# Minibinder design against a Halomarina CBS domain-containing protein

The target is a CBS domain-containing protein from Halomarina.

Target sequence: MALGELTSGAVVSVSPSTPVPTLAERMLAENVRCVVVTEQSRPVGVVTDRELALSLTDAFDVTALDAADLMDEAFAVVHTDACVRDVLQSMHRTASRRATVVDDARRLVGVVTLDQLVATVSRELVETIRAVGPPTQ

Starting binder: NKKKKRIKKKIKEILDLAFMMFRFVVEMLEKRKEEEEKGKGKRKRKRKDDDDDNEKLIEIIIQVMFKVLYLLLNQ

A model of the two together, with the target as the first chain:
């Protein structure tokens, strides 16, 4: 089962040196729950809204931290040609609800979430129901 | 015939993917409960929103699984 247009969705990225307050502002302004940290357009880590919130409770001075300090380097990565099964396997392997999508040069193209995969499978089910026709009465 | 066989194959694929997603979400929930019961780093385990999201996903996945089973049983 192909991912379709999920691999071309909008994604927010920042540099590793992005200060935490700027990172928080980007998440709020862009209304996203995660940000991909990139070097030369290649993903090197992921910061989620949850990890950002945890840093606020743990860190003495969050203004001294940057994205590299918070990022998870063990994030899921898949190629644009990946199928749903490939993405699920990558998410399972990394215990992640998200996977970054990269091209042949490992440049960031997008992010796919577990929620989006469930929606994709659900949509495929609806289309399959239409192909079967009404159930017997 | 060949049309019914192709549709049945697609239904089985959907079931397989739904089963994989179900197992993954259940495993994440079980891992969370074990860590909370041991009391390990509650601040490191501030993932209450993930638990709510996982329960919503499980409900959706279960609905998909039941609909697929209905289709298979009514073939």
């Amino acid at each position: 089962m192909a991912l379709g247009e999920l691999t071309s969705g909008a994604v927010v990225s920042v540099s590793p040196s992005t200060p935490v307050p700027t990172l928080a502002e980007r998440m709020l302004a862009e209304n996203v729950r995660c940000v991909v940290v990139t070097e030369q357009s290649r993903p090197v880590g992921v910061v989620t809204d949850r990890e950002l919130a945890l840093s606020l409770t743990d860190a003495f001075d969050v203004t001294a931290l940057d994205a590299a300090d918070l990022m998870d380097e063990a994030f899921a990565v898949v190629h644009t040609d990946a199928c749903v099964r490939d993405v699920l396997q990558s998410m399972h392997r990394t215990a992640s609800r998200r996977a970054t999508v990269v091209d042949d040069a490992r440049r960031l193209v997008g992010v796919v979430t577990l929620d989006q995969l469930v929606a994709t499978v659900s949509r495929e089910l609806v289309e399959t129901i239409r192909a079967v026709g009404p159930p017997t009465q | 015939n060949k049309k019914k066989k192709r549709i049945k194959k697609k239904i089985k694929e959907i079931l397989d993917l739904a089963f994989m997603m179900f197992r993954f979400v259940v495993e994440m929930l079980e891992k969370r409960k074990e860590e909370e019961e041991k009391g390990k780093g509650k601040r490191k385990r501030k993932r209450k929103d993930d638990d709510d999201d996982n329960e919503k996903l499980i409900e959706i996945i279960i609905q998909v699984m039941f609909k697929v089973l209905y289709l298979l049983l009514n073939q």

All structures here are computed, as is every verdict on whether a change strengthens, weakens or maintains binding; nothing is measured.

## The central hydrophobic patch and its rim

The first design, D16E/M21S, is predicted to bind much worse than its parent, the starting binder. In the parent's helix 1, D16 forms a salt bridge with target R85, and M21 rests against target L88, L117, V118 and V121. The new complex cannot be modelled reliably. Glutamate keeps the charge, so a small polar serine facing that hydrophobic patch is the likelier cause, though the substitutions are not separated.

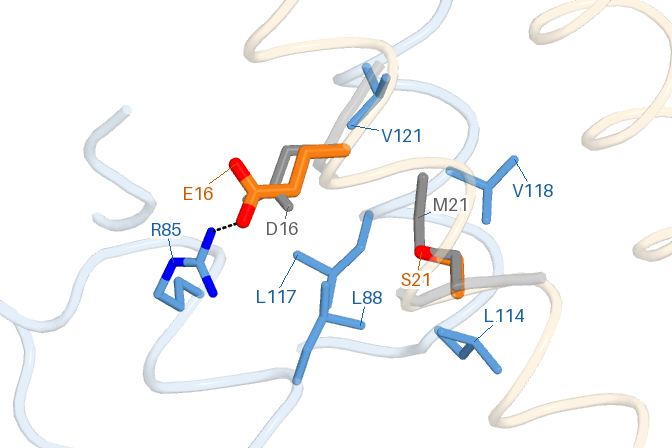
M21S and D16E with target R85, L88, V118 and V121, showing old side chains in gray, new ones in orange and target residues in blue. Throughout, dashed lines are the polar contacts of just the one model drawn; only those that persist from model to model count as bonds in the text.

V64E gives a predicted loss. V64, in binder helix 2, lies against target S122 and L125, and with glutamate the binder's placement becomes uncertain. A charge is probably costly to bury beside the leucine.

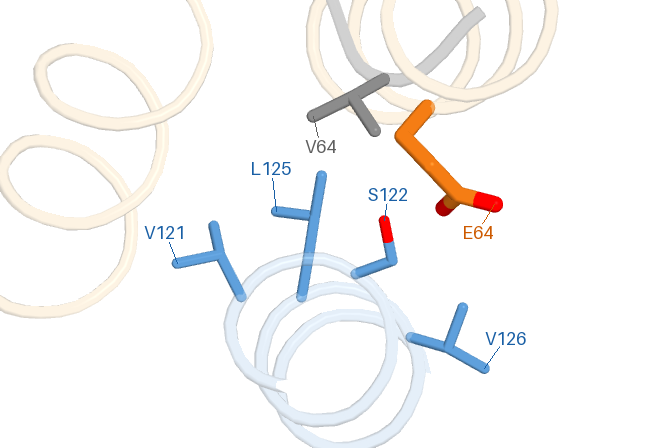
V64E with target S122 and L125.

F24N is predicted to bind better and becomes the parent. The helix 1 phenylalanine contacts target M91, H92, S96 and L114. Asparagine keeps only H92 from that set but hydrogen bonds to the backbone of target L88, suggesting that a small neutral amide suits this spot better than a bulky ring. Elsewhere, binder I7 now reaches target V132, and binder R23 meets target H92.

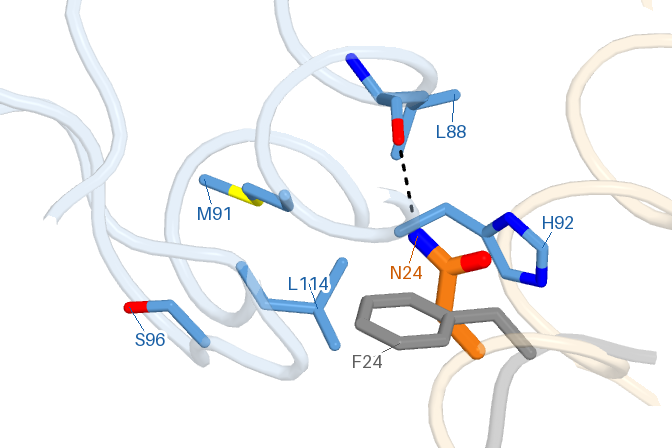
F24N with target L88, M91, H92, S96 and L114.

M28L/K31E/L57I brings a predicted loss. In helix 1, binder residue 28 keeps target A95 but loses R97, while residue 31 only grazes A95 with either charge. In helix 2, L57 touches target L114, D115 and V118, whereas isoleucine retains just D115. The lost hydrophobic contact is a plausible cause, but the other substitutions may contribute.

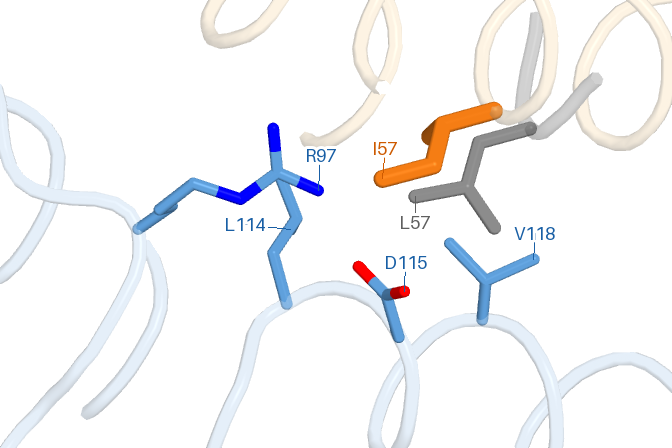
L57I with target L114, D115 and V118.

For N24D/L57W, the predicted loss is large, and no dependable model of the complex emerges. Aspartate lacks the amide NH₂ with which binder N24 can donate a hydrogen bond to the target L88 backbone. Tryptophan may also be too big for the place binder L57 fills beside target L114 and V118.

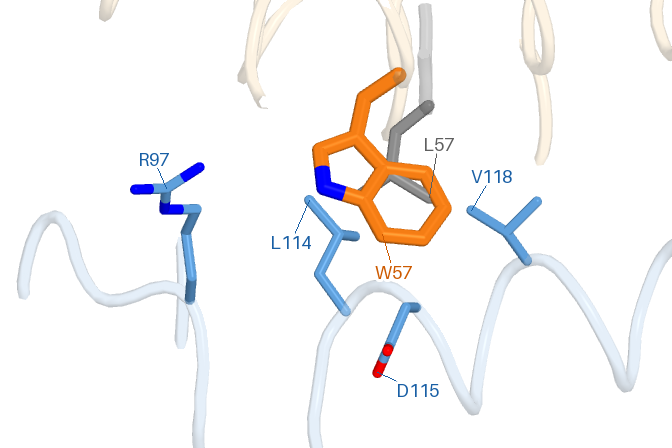
L57W with target L114, D115 and V118.

## The target's C-terminal helix and neighbouring sites

I14V/R47Q/D53T is predicted to bind far worse. In the parent, helix 1 residue I14 leans on target E124 and L125, loop residue R47 sits near the like-charged target R50, and helix 2 residue D53 pairs with target R33. The new binding mode is unresolved. Shortening I14 and giving up the salt bridge may outweigh any relief from repulsion.

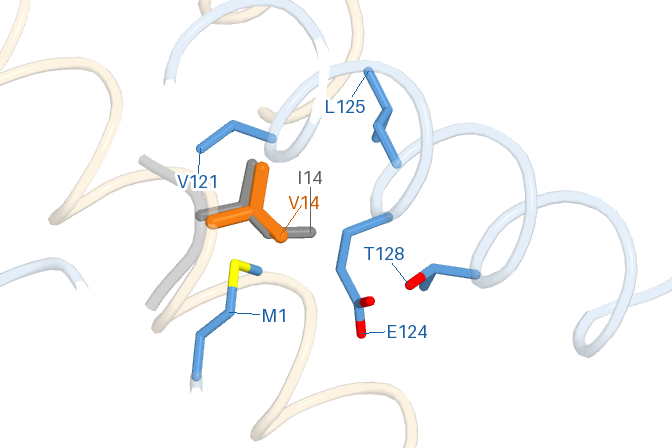
I14V with target E124 and L125.

I11T is predicted to bind worse. Binder I11, in helix 1, sits snugly against target T128, which threonine scarcely reaches. Binder L17 gains contact with target L88, but this apparently does not make up for a shorter, more polar side chain at 11.

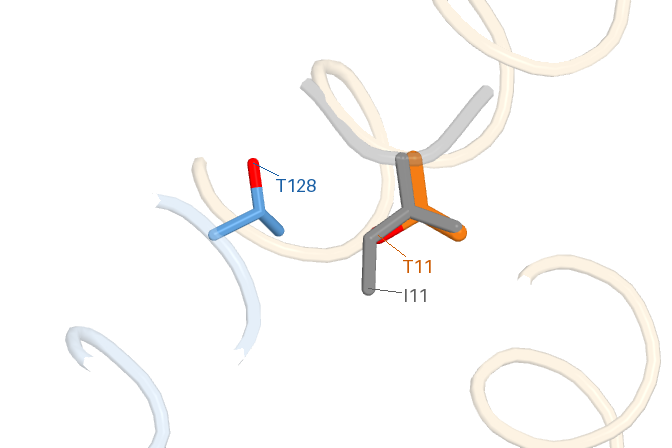
I11T with target T128.

A large predicted loss follows E13F/V25A/L71K, with no trustworthy placement of the binder. Phenylalanine cannot make the hydrogen bond from binder E13 to the backbone of target M1. Binder V25 lightly touches target L114, and L71, in helix 2, brushes target L125 and I129. Alanine offers less nonpolar surface and lysine brings charge to a hydrophobic spot, so any of the three could matter.

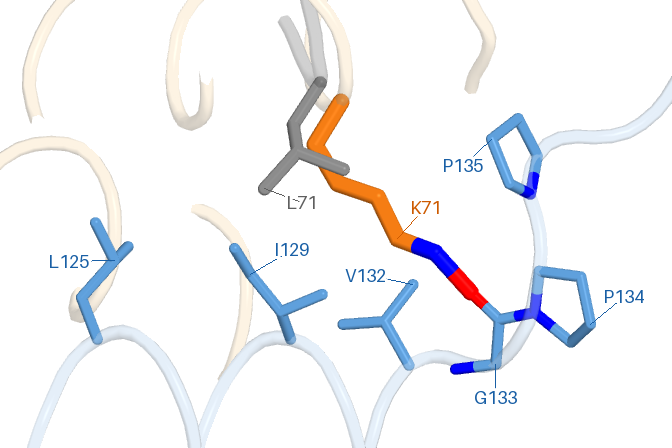
L71K with target L125 and I129.

M20R/E35A/V68F is also predicted to bind much worse, and its complex is too uncertain to interpret. In the parent, helix 1 residue M20 lies across target R85 and L88, helix 2 residue V68 meets target L125, and E35 has no lasting contact. Arginine may repel R85, while phenylalanine may crowd L125.

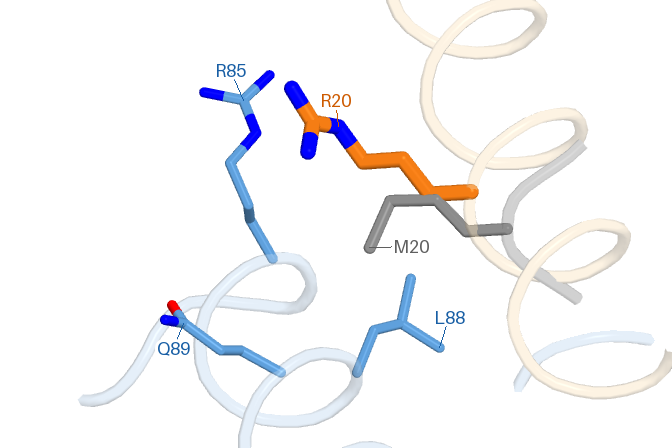
M20R with target R85, L88 and Q89.

With M21A/N24F/R47L, predicted binding falls sharply and the model is unreliable. Alanine removes most of the binder side chain covering target L88, L114, L117, V118 and V121. Phenylalanine undoes the earlier gain at 24, and leucine removes a positive charge near target R50. The starting binder models well with F24, so suspicion falls more on M21A, echoing M21S.

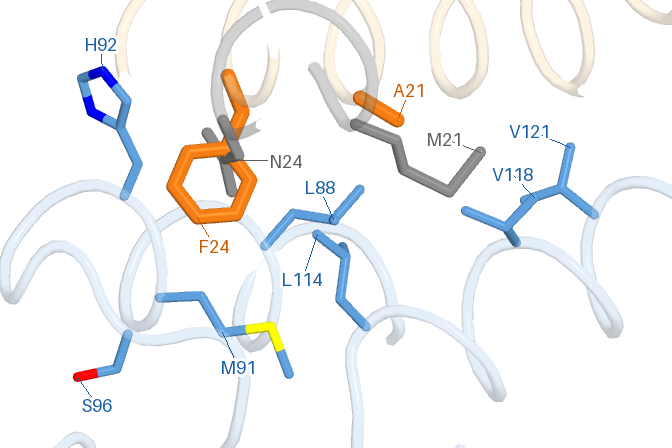
M21A and N24F with target L88, H92, V118 and V121.

E13M/I14T produces a large predicted loss, again without a credible model. Methionine is poorly suited to replace binder E13's hydrogen bond to target M1. Threonine offers less hydrophobic surface than binder I14 to target L125 and the stem of E124. Either change could be responsible.

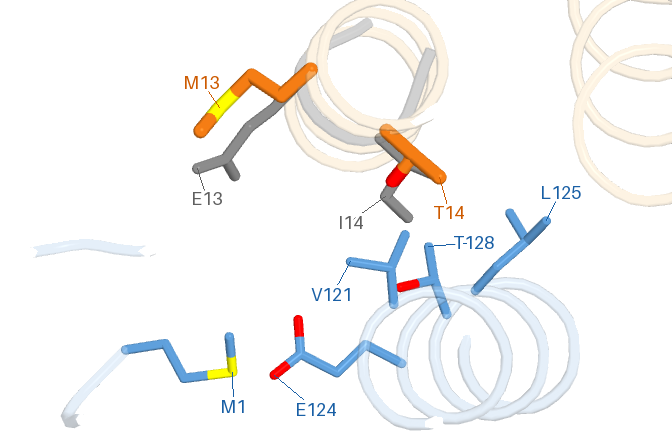
I14T and E13M with target M1, E124 and L125.

I7L/D16E/M28L yields a predicted gain and is carried forward as the parent. All three helix 1 positions keep their target partners: A131 and V132 for residue 7, R85 for residue 16, and A95 and R97 for residue 28. The contacts therefore do not explain the gain, although leucine and glutamate generally favor helices more than isoleucine and aspartate do. The result also suggests that D16E and M28L were not the main trouble in their earlier designs.

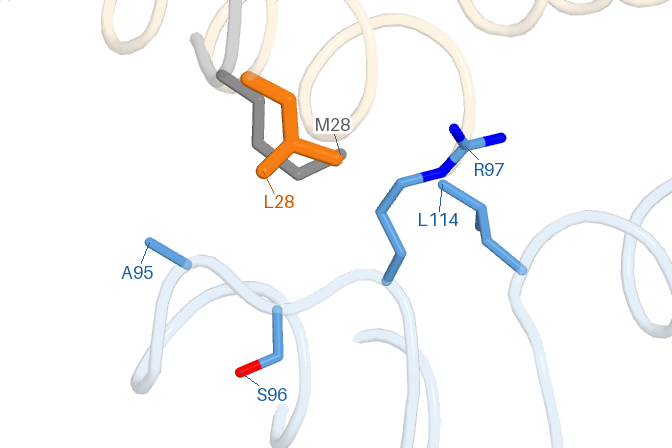
M28L with target A95 and R97.

K10L/I11L/E13M is predicted to bind far worse. Binder residues 10 and 11 still touch target T128, but the salt bridge from K10 to target E124 disappears. M13 merely skims target M1 where E13 made a hydrogen bond, and binder L7 loses target A131. This stretch of helix 1 seems to need its polar contacts as well as hydrophobic ones.

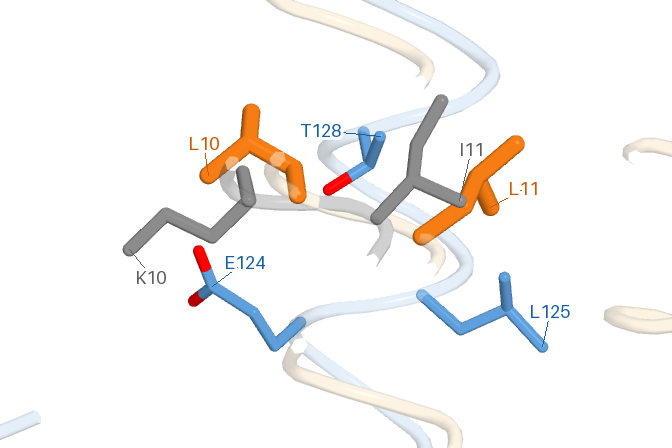
K10L and I11L with target E124 and T128.

L7F/L28A/R43Q leads to a large predicted loss. Binder F7 keeps target V132 but trades A131 for T128, and A28 no longer holds target A95 or R97. Loop residue 43 has no persistent contact before or after. Binder M20 and M21 pick up target Q89 and L114 respectively, while binder V64 loses target L125. The ring or the shortened side chain may shift how the helices sit.

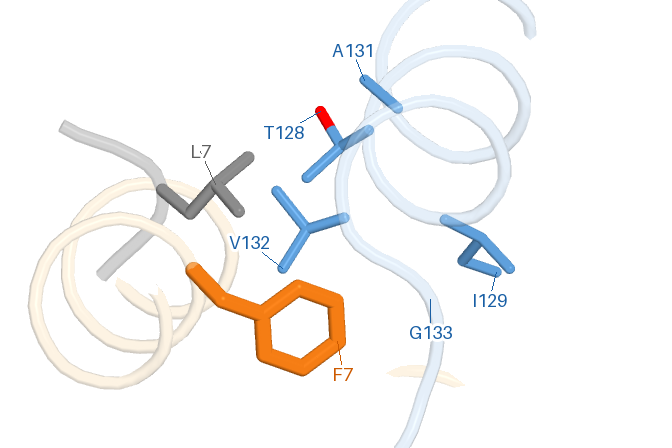
L7F with target T128, A131 and V132.

E13D/I14L/R23P is predicted to bind much worse, leaving the binder's position undetermined. Aspartate shortens the side chain that reaches target M1, and leucine reshapes the one against target E124 and L125. Proline removes binder R23's contact with target H92 and probably disrupts helix 1, so the loss says little about the two milder substitutions.

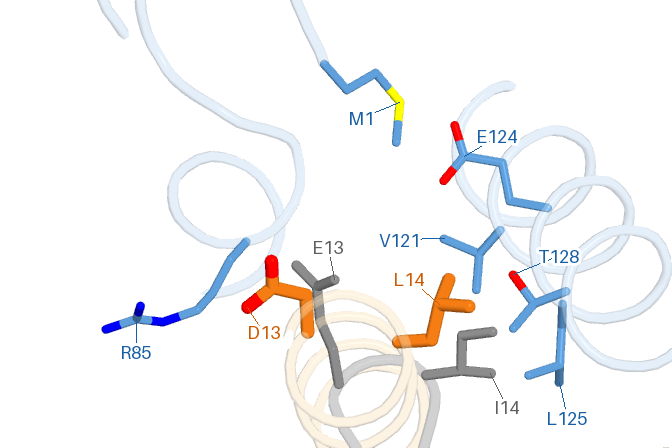
I14L and E13D with target M1, E124 and L125.

## The arginine cluster

K8I/N54L is predicted to bind better and becomes the parent. Helix 1 residue 8 stays clear of the target in both forms. In helix 2, N54 hydrogen bonds to target R97, whereas L54 lies against it, and binder L28 loses target A95. Leucine may suit the arginine's nonpolar stem or stabilize the helix, but an indirect effect of K8I cannot be excluded.

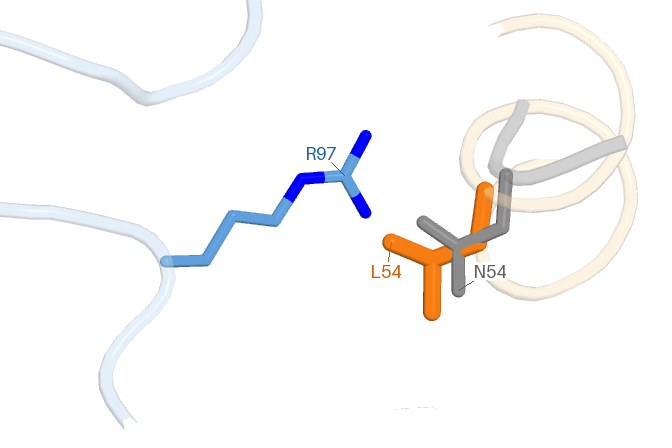
N54L with target R97.

D50W results in a predicted loss. Binder D50, in helix 2, forms salt bridges with target R50 and R97. Tryptophan still touches R50 but cannot pair with either charge, which suggests that an acid is worth more here than bulk.

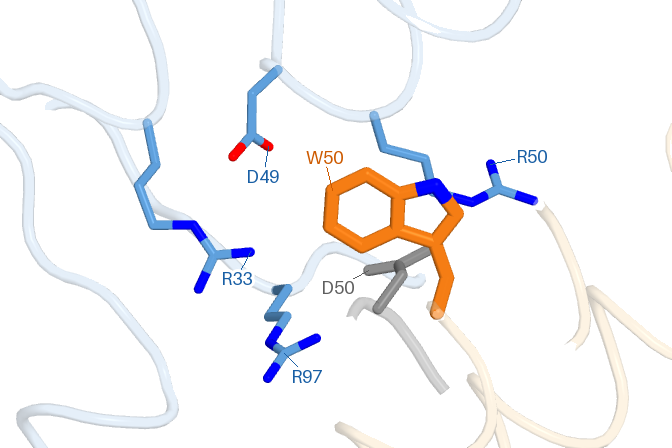
D50W with target R50 and R97.

K46V/D53E is predicted to bind about as well as the parent and is not kept. Binder E53 preserves the salt bridges to target R33 and R97 without D53's closeness to the like-charged target D115. In the loop, V46 touches target R50, where K46 had no stable partner. Binder L28 regains target A95, binder E35 pairs with target R50, and binder R43 meets target L54. These added contacts bring no clear predicted benefit.

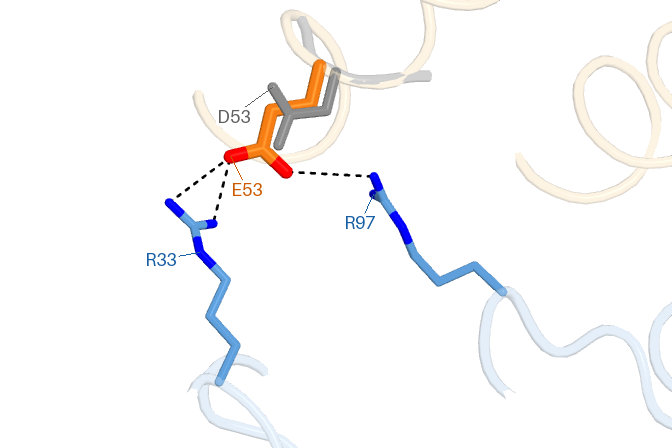
D53E with target R33 and R97.

E16L/L28M/D50F carries a large predicted loss. Binder L16 hardly reaches target R85, ending that salt bridge, and M28 keeps target R97 but loses S96. Binder F50 touches target R50 and A53 but forfeits the bridges to R50 and R97, while binder L7 loses target A131. Since earlier parents tolerate M28, the missing acids are the likelier cause.

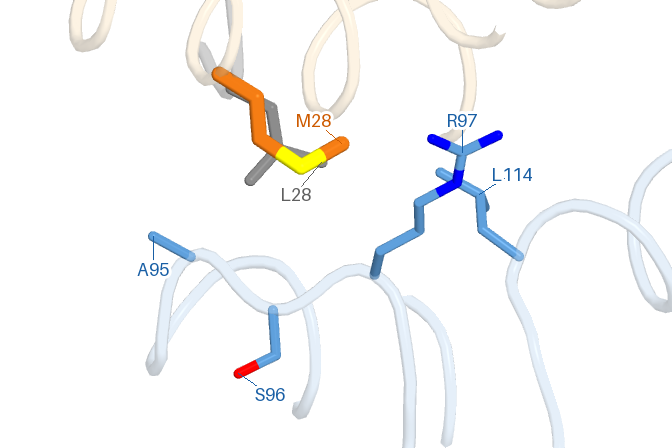
L28M with target S96 and R97.

## The whole interface

The best design carries I7L/K8I/D16E/F24N/M28L/N54L. It is predicted to bind far better than the starting binder, and its interface is modelled with confidence.

Final binder: NKKKKRLIKKIKEILELAFMMFRNVVELLEKRKEEEEKGKGKRKRKRKDDDDDLEKLIEIIIQVMFKVLYLLLNQ

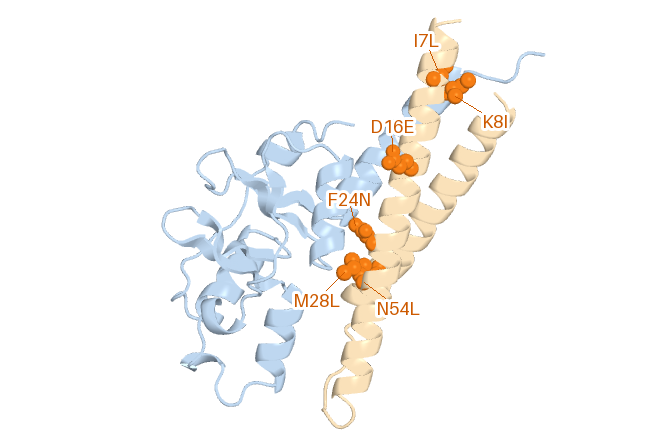
The final complex, with the target in pale blue, the binder in pale orange and side chains that differ from the start as orange spheres.

The predictions favor medium-sized hydrophobic side chains along both binder helices. L17, M20 and M21 cover the target surface around L88 and V121, and L57, I60 and I61 gather at target V118. I14, V64 and V68 meet target L125, while I11 and L7 continue to target T128 and V132. Single substitutions support I11 and V64; the rest are inferred from contacts or combined changes.

At the rim, the predictions favor a neutral amide at binder 24 for the target L88 backbone, and acids at 16, 50 and 53 for target R85, R50, R33 and R97. The best design also keeps K10 opposite target E124 and E13 at target M1, with leucines at 28 and 54 flanking target R97.

The changes to avoid are those that accompany predicted losses: shrinking or charging the hydrophobic contacts, placing large rings at binder 7, 24, 50, 57 or 68, putting proline in helix 1, and trading the rim's salt bridges for nonpolar contact.